# Reshaping a minibinder's interface with TIFA

The target was TRAF-interacting protein with FHA domain-containing protein A (TIFA) from therian mammals, an adaptor in innate immune signalling.

Target sequence: MSTFEDADTEETVTCLQMTIYHPGQQSGIFKSIRFSSKEKFPSIEVVKFGRNSNMCQYTFQDKQVSRIQFVLQPFKQFNSSVLSFEIKNMSKKTSLMVDNQELGYLNKMDLPYKCMLRFGEYQFLLQKEDGESVESFETQFIMSSRPLLQ

The binding site combined strands, which carried Q73, F75, E86 and D110, with loops, which carried I44, E135 and the stretch from K76 to N79. The binder was a helical miniprotein of 66 residues.

Starting binder sequence: SKEFQERLADIVNEIIREYRNDPEFVPILKQLIRVLEELAEFADEDDREVIERLIAFVEETIKLYQ

Computed backbone of the complex, before any changes:
Amino acid sequence: MSTFEDADTEETVTCLQMTIYHPGQQSGIFKSIRFSSKEKFPSIEVVKFGRNSNMCQYTFQDKQVSRIQFVLQPFKQFNSSVLSFEIKNMSKKTSLMVDNQELGYLNKMDLPYKCMLRFGEYQFLLQKEDGESVESFETQFIMSSRPLLQ
Amino acid sequence: SKEFQERLADIVNEIIREYRNDPEFVPILKQLIRVLEELAEFADEDDREVIERLIAFVEETIKLYQ
């Protein structure tokens, strides 16, 4: 009898791919970041980035970073079949640049499908790949060996 | 009307985004469902269809947060 050889046709999930660069990245500031692997979250999860490991899902070993630096919050709208994200700057110390848009403390905007985030000397290229599921999403970090900005 | 339907959907989306981190979020959404049900009683067929889809959407949202 046949076995089903088809790879799973499982429902895909939205993925936020984050390619990261910092000129000091060889000094261990990304020590707690797992690169290349995907991490899954329920769609109600607020993903926090910062220095404080008790408050944030992702931490940077860098005293120049605020305890909570910025957050990504997923949301779904009535007439949308995909999960969207809102980015909010939580730092009083630094502005968050999203492409050419400057976000001050507590300012927020909808996350574009592809954008460059900058604060201090950190550079993130965010790329959102839509999935079929709106119940969960994934993150994936990639370390860039060179600056993302030219 | 189409304008009414779009405006109502915008309001529902705005309420969800504004209150999603509020500890009273689920009670707020349950109250929203009751208001939508009242609107549906007086709506024409086209508006009622959209309102019922909005109710289902709000119910699905409640399930995620419970």

Helices 1 and 3 of the binder faced the target. Each round applied one or two swaps to the baseline, the best design up to that point. All structures and all shifts in binding described here came from computation, and none was checked by experiment.

## Where helices 1 and 3 met the target

Round 1 combined N13Y with L64I and underperformed the starting design in silico by a wide margin. On helix 1, N13 had rested against target Q77 and hydrogen-bonded to the backbone of target F78, while L64 on helix 3 had touched target E135. The variant could not be placed reliably on the target. A bulky tyrosine may not fit where a short side chain reached the backbone, but the effects of the swaps could not be separated.

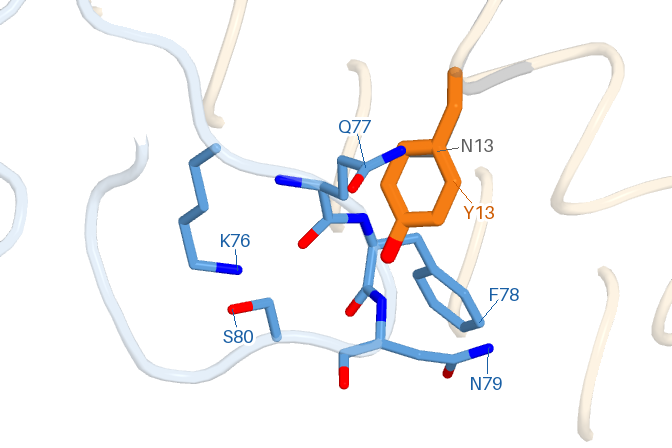
N13Y overlaid on the earlier design's pose near target Q77, F78 and N79, with the old side chain gray, the new one orange and target residues blue. These views use one predicted model apiece and draw its polar contacts as dashes; the text goes by what most predictions agree on, which may be fewer bonds.

In round 2, R17Q and R53K were expected to reduce affinity sharply. Binder R17 had lain against target F75 and formed salt bridges with E86 and D110, and binder R53 had leaned on target F78. No dependable binding mode emerged. Lysine keeps a positive charge whereas glutamine gives it up, which made position 17 a plausible but unproven source of the loss.

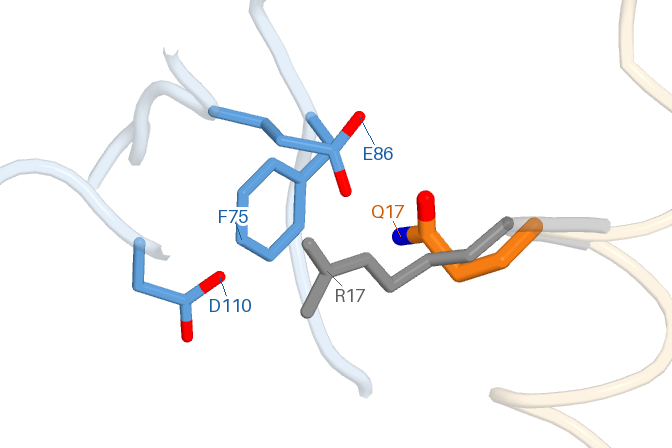
R17Q beside target F75, E86 and D110.

Round 3 introduced E60S and L64K, and the pair outperformed the baseline in silico. Binder position 60 made no lasting target contact as either glutamate or serine. Where L64 had simply rested against target E135, K64 formed a salt bridge with it and also reached target I44. Lysine probably suited this patch because it offers a hydrocarbon stem to the isoleucine and a positive tip to the acid, although E60S may have contributed. Both swaps were carried forward.

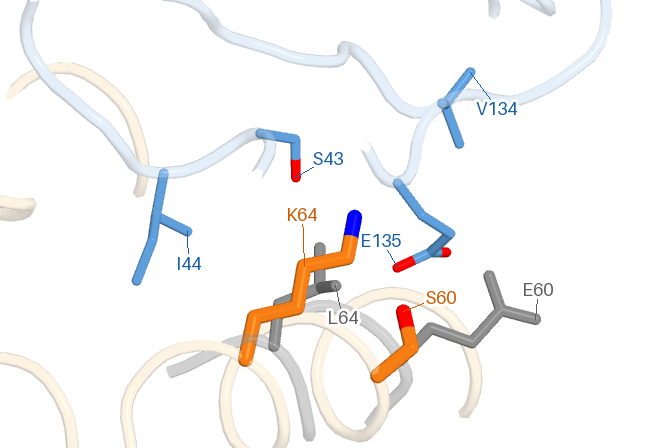
L64K and E60S, shown with target S43, I44, V134 and E135.

## Around the target's F78 loop

N13D, alone in round 4, was expected to enhance affinity and joined the baseline. Like asparagine, aspartate sat against target Q77 and hydrogen-bonded to the F78 backbone, so the contacts did not explain the gain. The two side chains are nearly the same size, and the charged one may have accepted a stronger hydrogen bond.

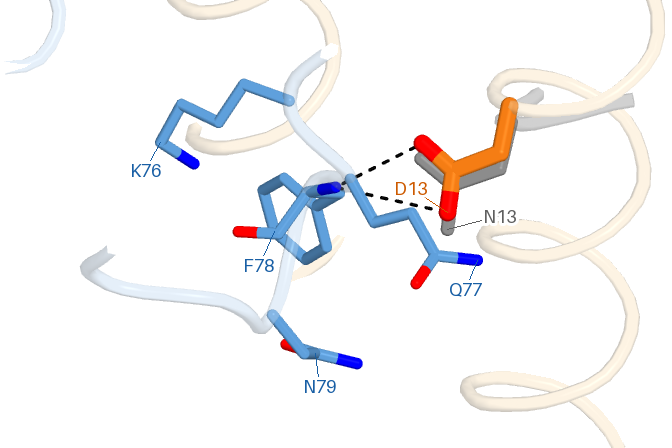
N13D next to the target loop from K76 to N79.

Round 5 paired the reversal D13N with F57L and heavily underperformed in silico. Binder D13 had bonded to the loop's backbone, and F57 on helix 3 had spread across target K76, Q77 and F78. The variant had no trustworthy pose. Since it differed from the well-placed round 3 design only by F57L, the broad aromatic ring probably gave the loop support that leucine could not.

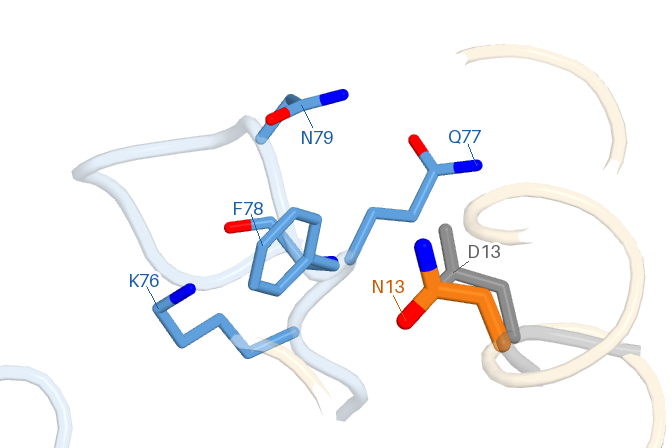
D13N overlaid on the earlier design's pose, with target K76, Q77, F78 and N79.

With N21D and L54M, round 6 outperformed the baseline in silico, and both swaps were kept. In a binder loop, N21 had hydrogen-bonded to target Q73, which D21 only grazed. On helix 3, M54 maintained leucine's contact with target F78. Elsewhere, binder V50 came to touch F78, while binder R20 lost its salt bridge with target E86. Flexible methionine may have let the helix settle around the phenyl ring well enough to offset the polar losses, but neither swap was tested alone.

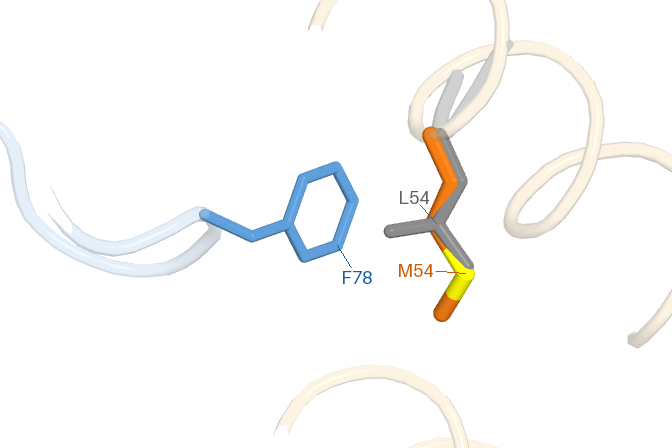
L54M beside target F78.

## The target's strands and flanking loops

Round 7 tried R53F with K64Y, a combination expected to reduce affinity greatly. Binder R53 had flanked target F78, and binder K64 had engaged target I44 and E135. With aromatic rings at both positions, the binder's placement became uncertain. Tyrosine cannot replace lysine's salt bridge, which may account for part of the decline.

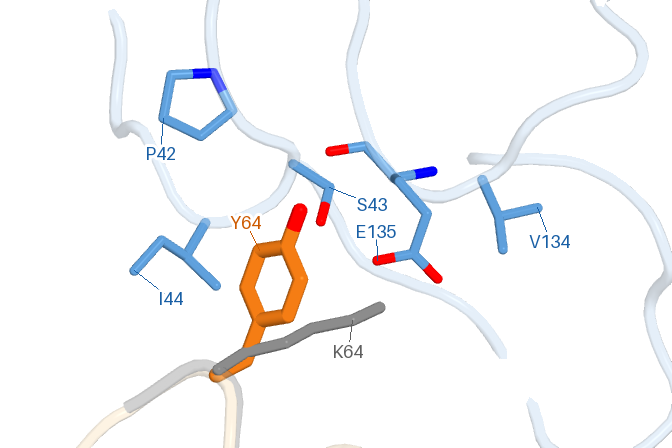
K64Y overlaid on the earlier design's pose, near target I44, V134 and E135.

The round 8 swaps, R20M and Y65E, underperformed severely in silico. On helix 1, M20 still touched target Q73 as arginine had. At the end of helix 3, Y65 had rested on target I44, but E65 hardly reached it. Binder D13 also gained packing against target F78. Putting a carboxylate beside a hydrophobic residue was a likely cost, though the lost charge at position 20 could also have mattered.

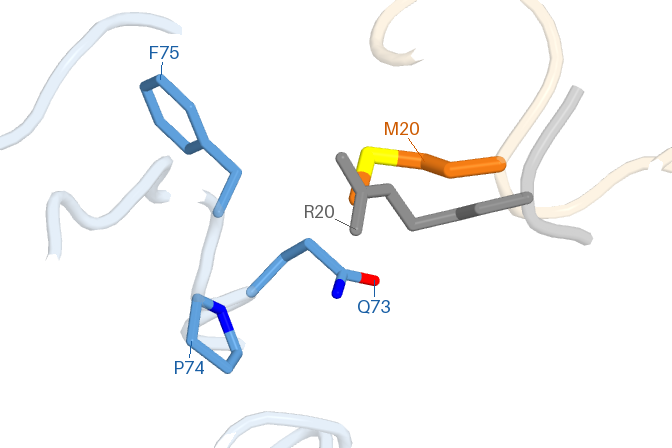
R20M with target Q73, P74 and F75.

Round 9 made the single swap R17L, which was expected to reduce affinity substantially. Leucine preserved the contact with target F75, and binder D13 again picked up packing against target F78, but the salt bridges to target E86 and D110 disappeared. Hydrophobic contact alone therefore seemed insufficient here. Arginine can lay its stem along an aromatic ring while its guanidinium group pairs with neighbouring acids.

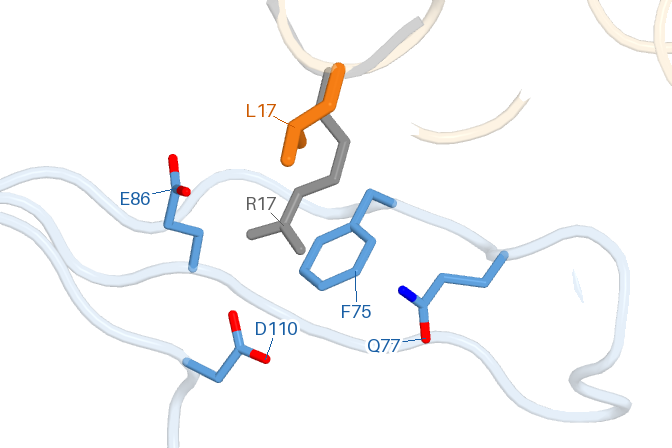
R17L among target F75, Q77, E86 and D110.

## Helix 3 and its neighbours, from target F78 to I44

R53L underperformed the baseline in silico in round 10. Both side chains lay against target F78, so the contacts offered no clear reason. Arginine's longer reach, or its tolerance of solvent, may have suited the position better. Greater hydrophobicity did not automatically help, even beside a phenylalanine.

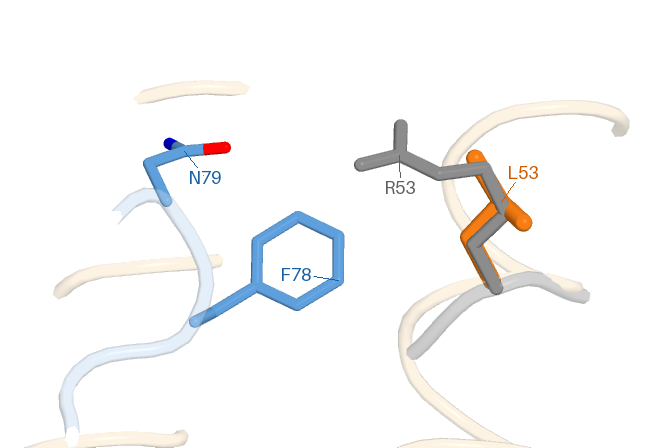
R53L beside target F78 and N79.

Round 11 brought together R53V and Y65L and was expected to reduce affinity steeply. In the baseline, these binder positions had touched target F78 and I44, respectively. The variant yielded no reliable complex in which to examine new contacts. Both replacements were smaller, and valine's branching is unfavourable in helices, so lost reach and a less stable helix were both possible causes.

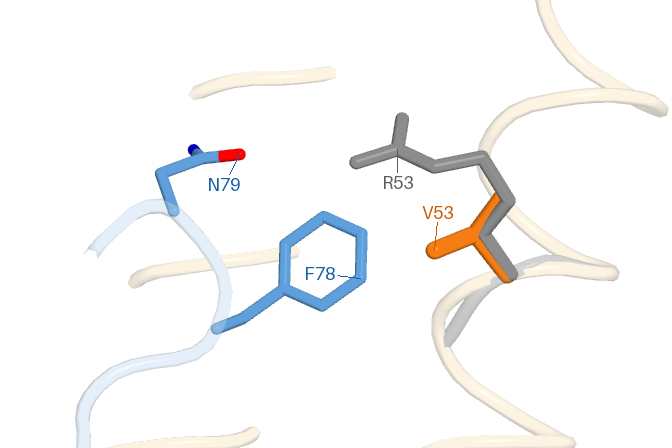
R53V overlaid on the earlier design's pose, with target F78 and N79.

In round 12, the design bearing K64W and Y65V greatly underperformed in silico. W64 lay against target S43 and I44 but lacked lysine's salt bridge with E135. V65 gave up tyrosine's contact with target I44 and found no steady partner. The large indole ring apparently could not make up for these combined losses.

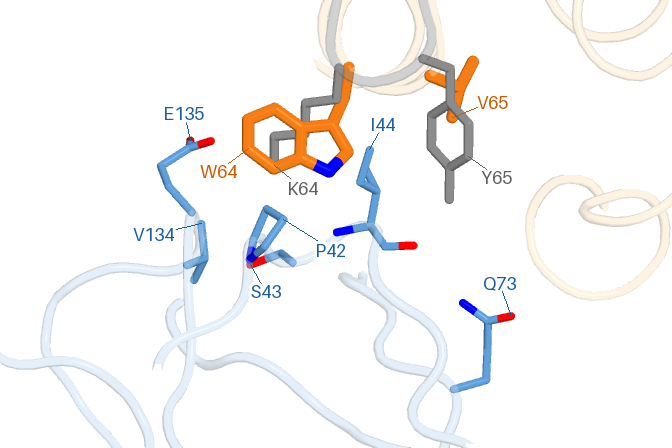
K64W and Y65V, shown with target S43, I44, Q73 and E135.

R17Y and M54F followed in round 13 and were expected to reduce affinity by a large amount. Binder R17 had engaged target F75, E86 and D110, and binder M54 had adjoined target F78. The variant's position on the target could not be settled. Tyrosine lacks the charge that round 9 suggested was important, and a rigid ring at position 54 may also have crowded F78.

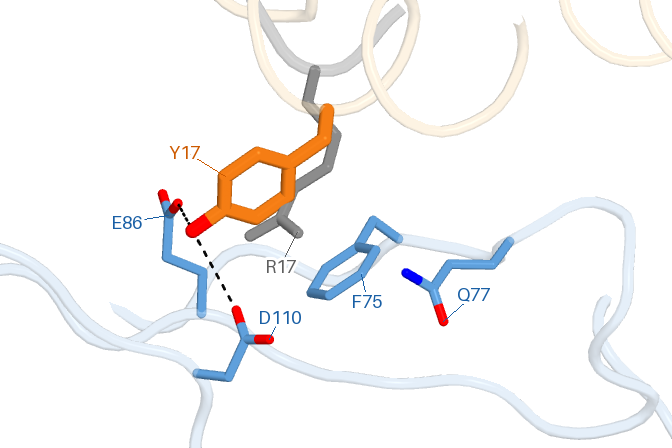
R17Y among target F75, Q77, E86 and D110.

## Side chains facing the target's loops

Round 14 tested D13Q alone, and it strongly underperformed in silico. Glutamine touched target Q77 and F78 but lost aspartate's hydrogen bond to the F78 backbone. Neutral asparagine had made that bond, so its loss probably reflected glutamine's extra methylene, which would carry the polar group out of position.

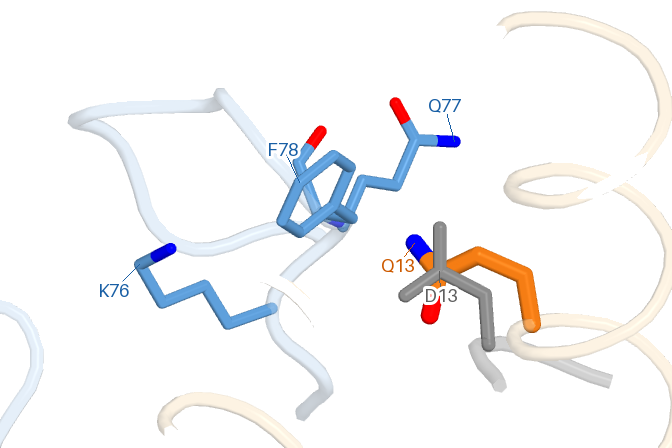
D13Q next to target K76, Q77 and F78.

Together, D13T and F57W in round 15 were expected to reduce affinity sharply. Yet T13 kept both the contact with target Q77 and the bond to the F78 backbone, and W57 covered target K76, Q77 and F78 as phenylalanine had. The contacts left this result unexplained. The missing charge or added branching at position 13, or the extra bulk at 57, could have been responsible.

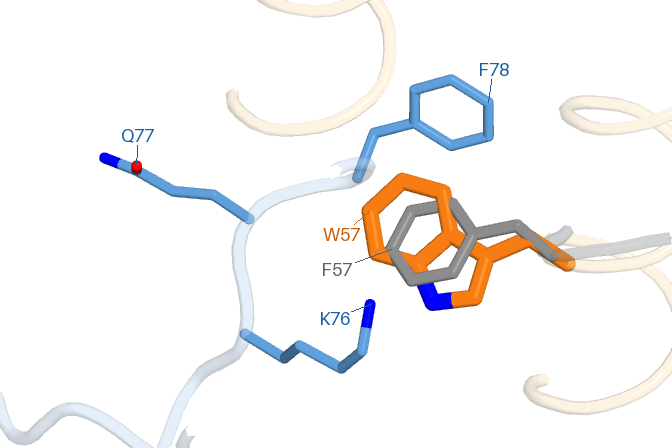
F57W beside target K76, Q77 and F78.

In round 16, V50I performed about level with the baseline in silico and was not adopted. Valine and isoleucine both touched target F78 from helix 3, suggesting that there was room for an additional carbon but little to gain from it.

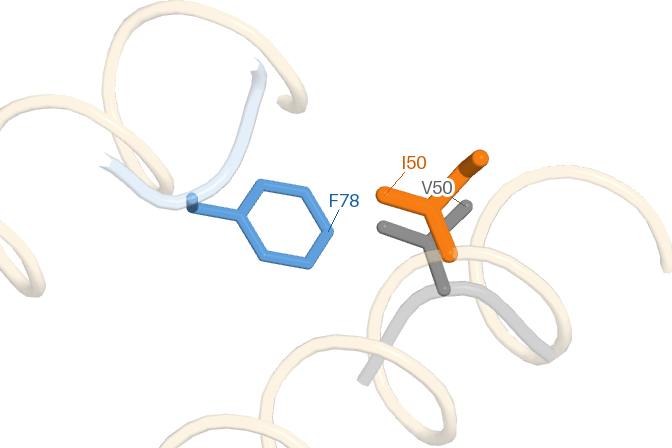
V50I next to target F78.

K64H, the swap in round 17, underperformed in silico by a wide margin. Histidine stayed against target I44 but made no salt bridge with E135, and binder Y65 lost its own contact with I44. Being shorter than lysine and mostly uncharged at neutral pH, histidine was probably a poor partner for the acid and may have shifted the end of the helix.

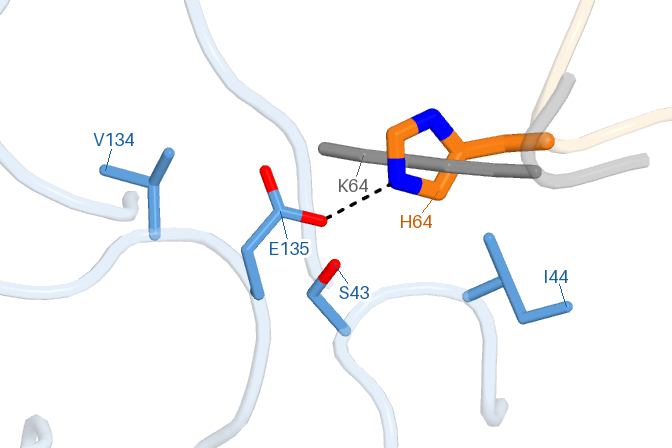
K64H with target S43, I44, V134 and E135.

## The interface as a whole

The best design was the baseline established in round 6, carrying N13D, N21D, L54M, E60S and L64K. It far outperformed the starting design in silico, and its interface was predicted with confidence.

Final binder sequence: SKEFQERLADIVDEIIREYRDDPEFVPILKQLIRVLEELAEFADEDDREVIERMIAFVESTIKKYQ

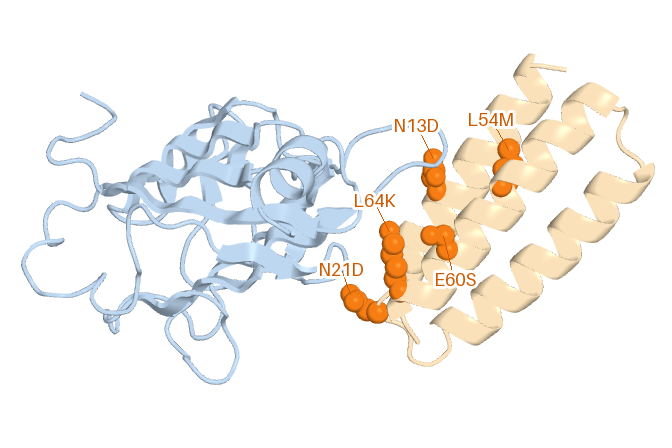
The final complex, with the target pale blue, the binder pale orange and the side chains that differ from the start as orange spheres.

The predictions favoured a binder that surrounded target F78 with V50, R53, M54 and F57 from helix 3. Position 57 appeared to need phenylalanine's ring over the smaller leucine, position 53 did better with arginine than leucine, and position 50 accepted valine or isoleucine. From helix 1, the same loop was best served by a short hydrogen-bond acceptor at position 13, with aspartate preferred to asparagine and strongly preferred to the longer glutamine.

Beyond that loop, the predictions favoured long, positively charged side chains where the target set acids beside hydrophobic residues. Binder R17 filled this role at target F75, E86 and D110, and binder K64 did so at target I44 and E135. Binder R20 against target Q73 and binder Y65 against target I44 completed the interface, although neither was varied alone. The changes most clearly disfavoured in silico were removing the charge at 17 or 64, lengthening the side chain at 13 and giving up the ring at 57.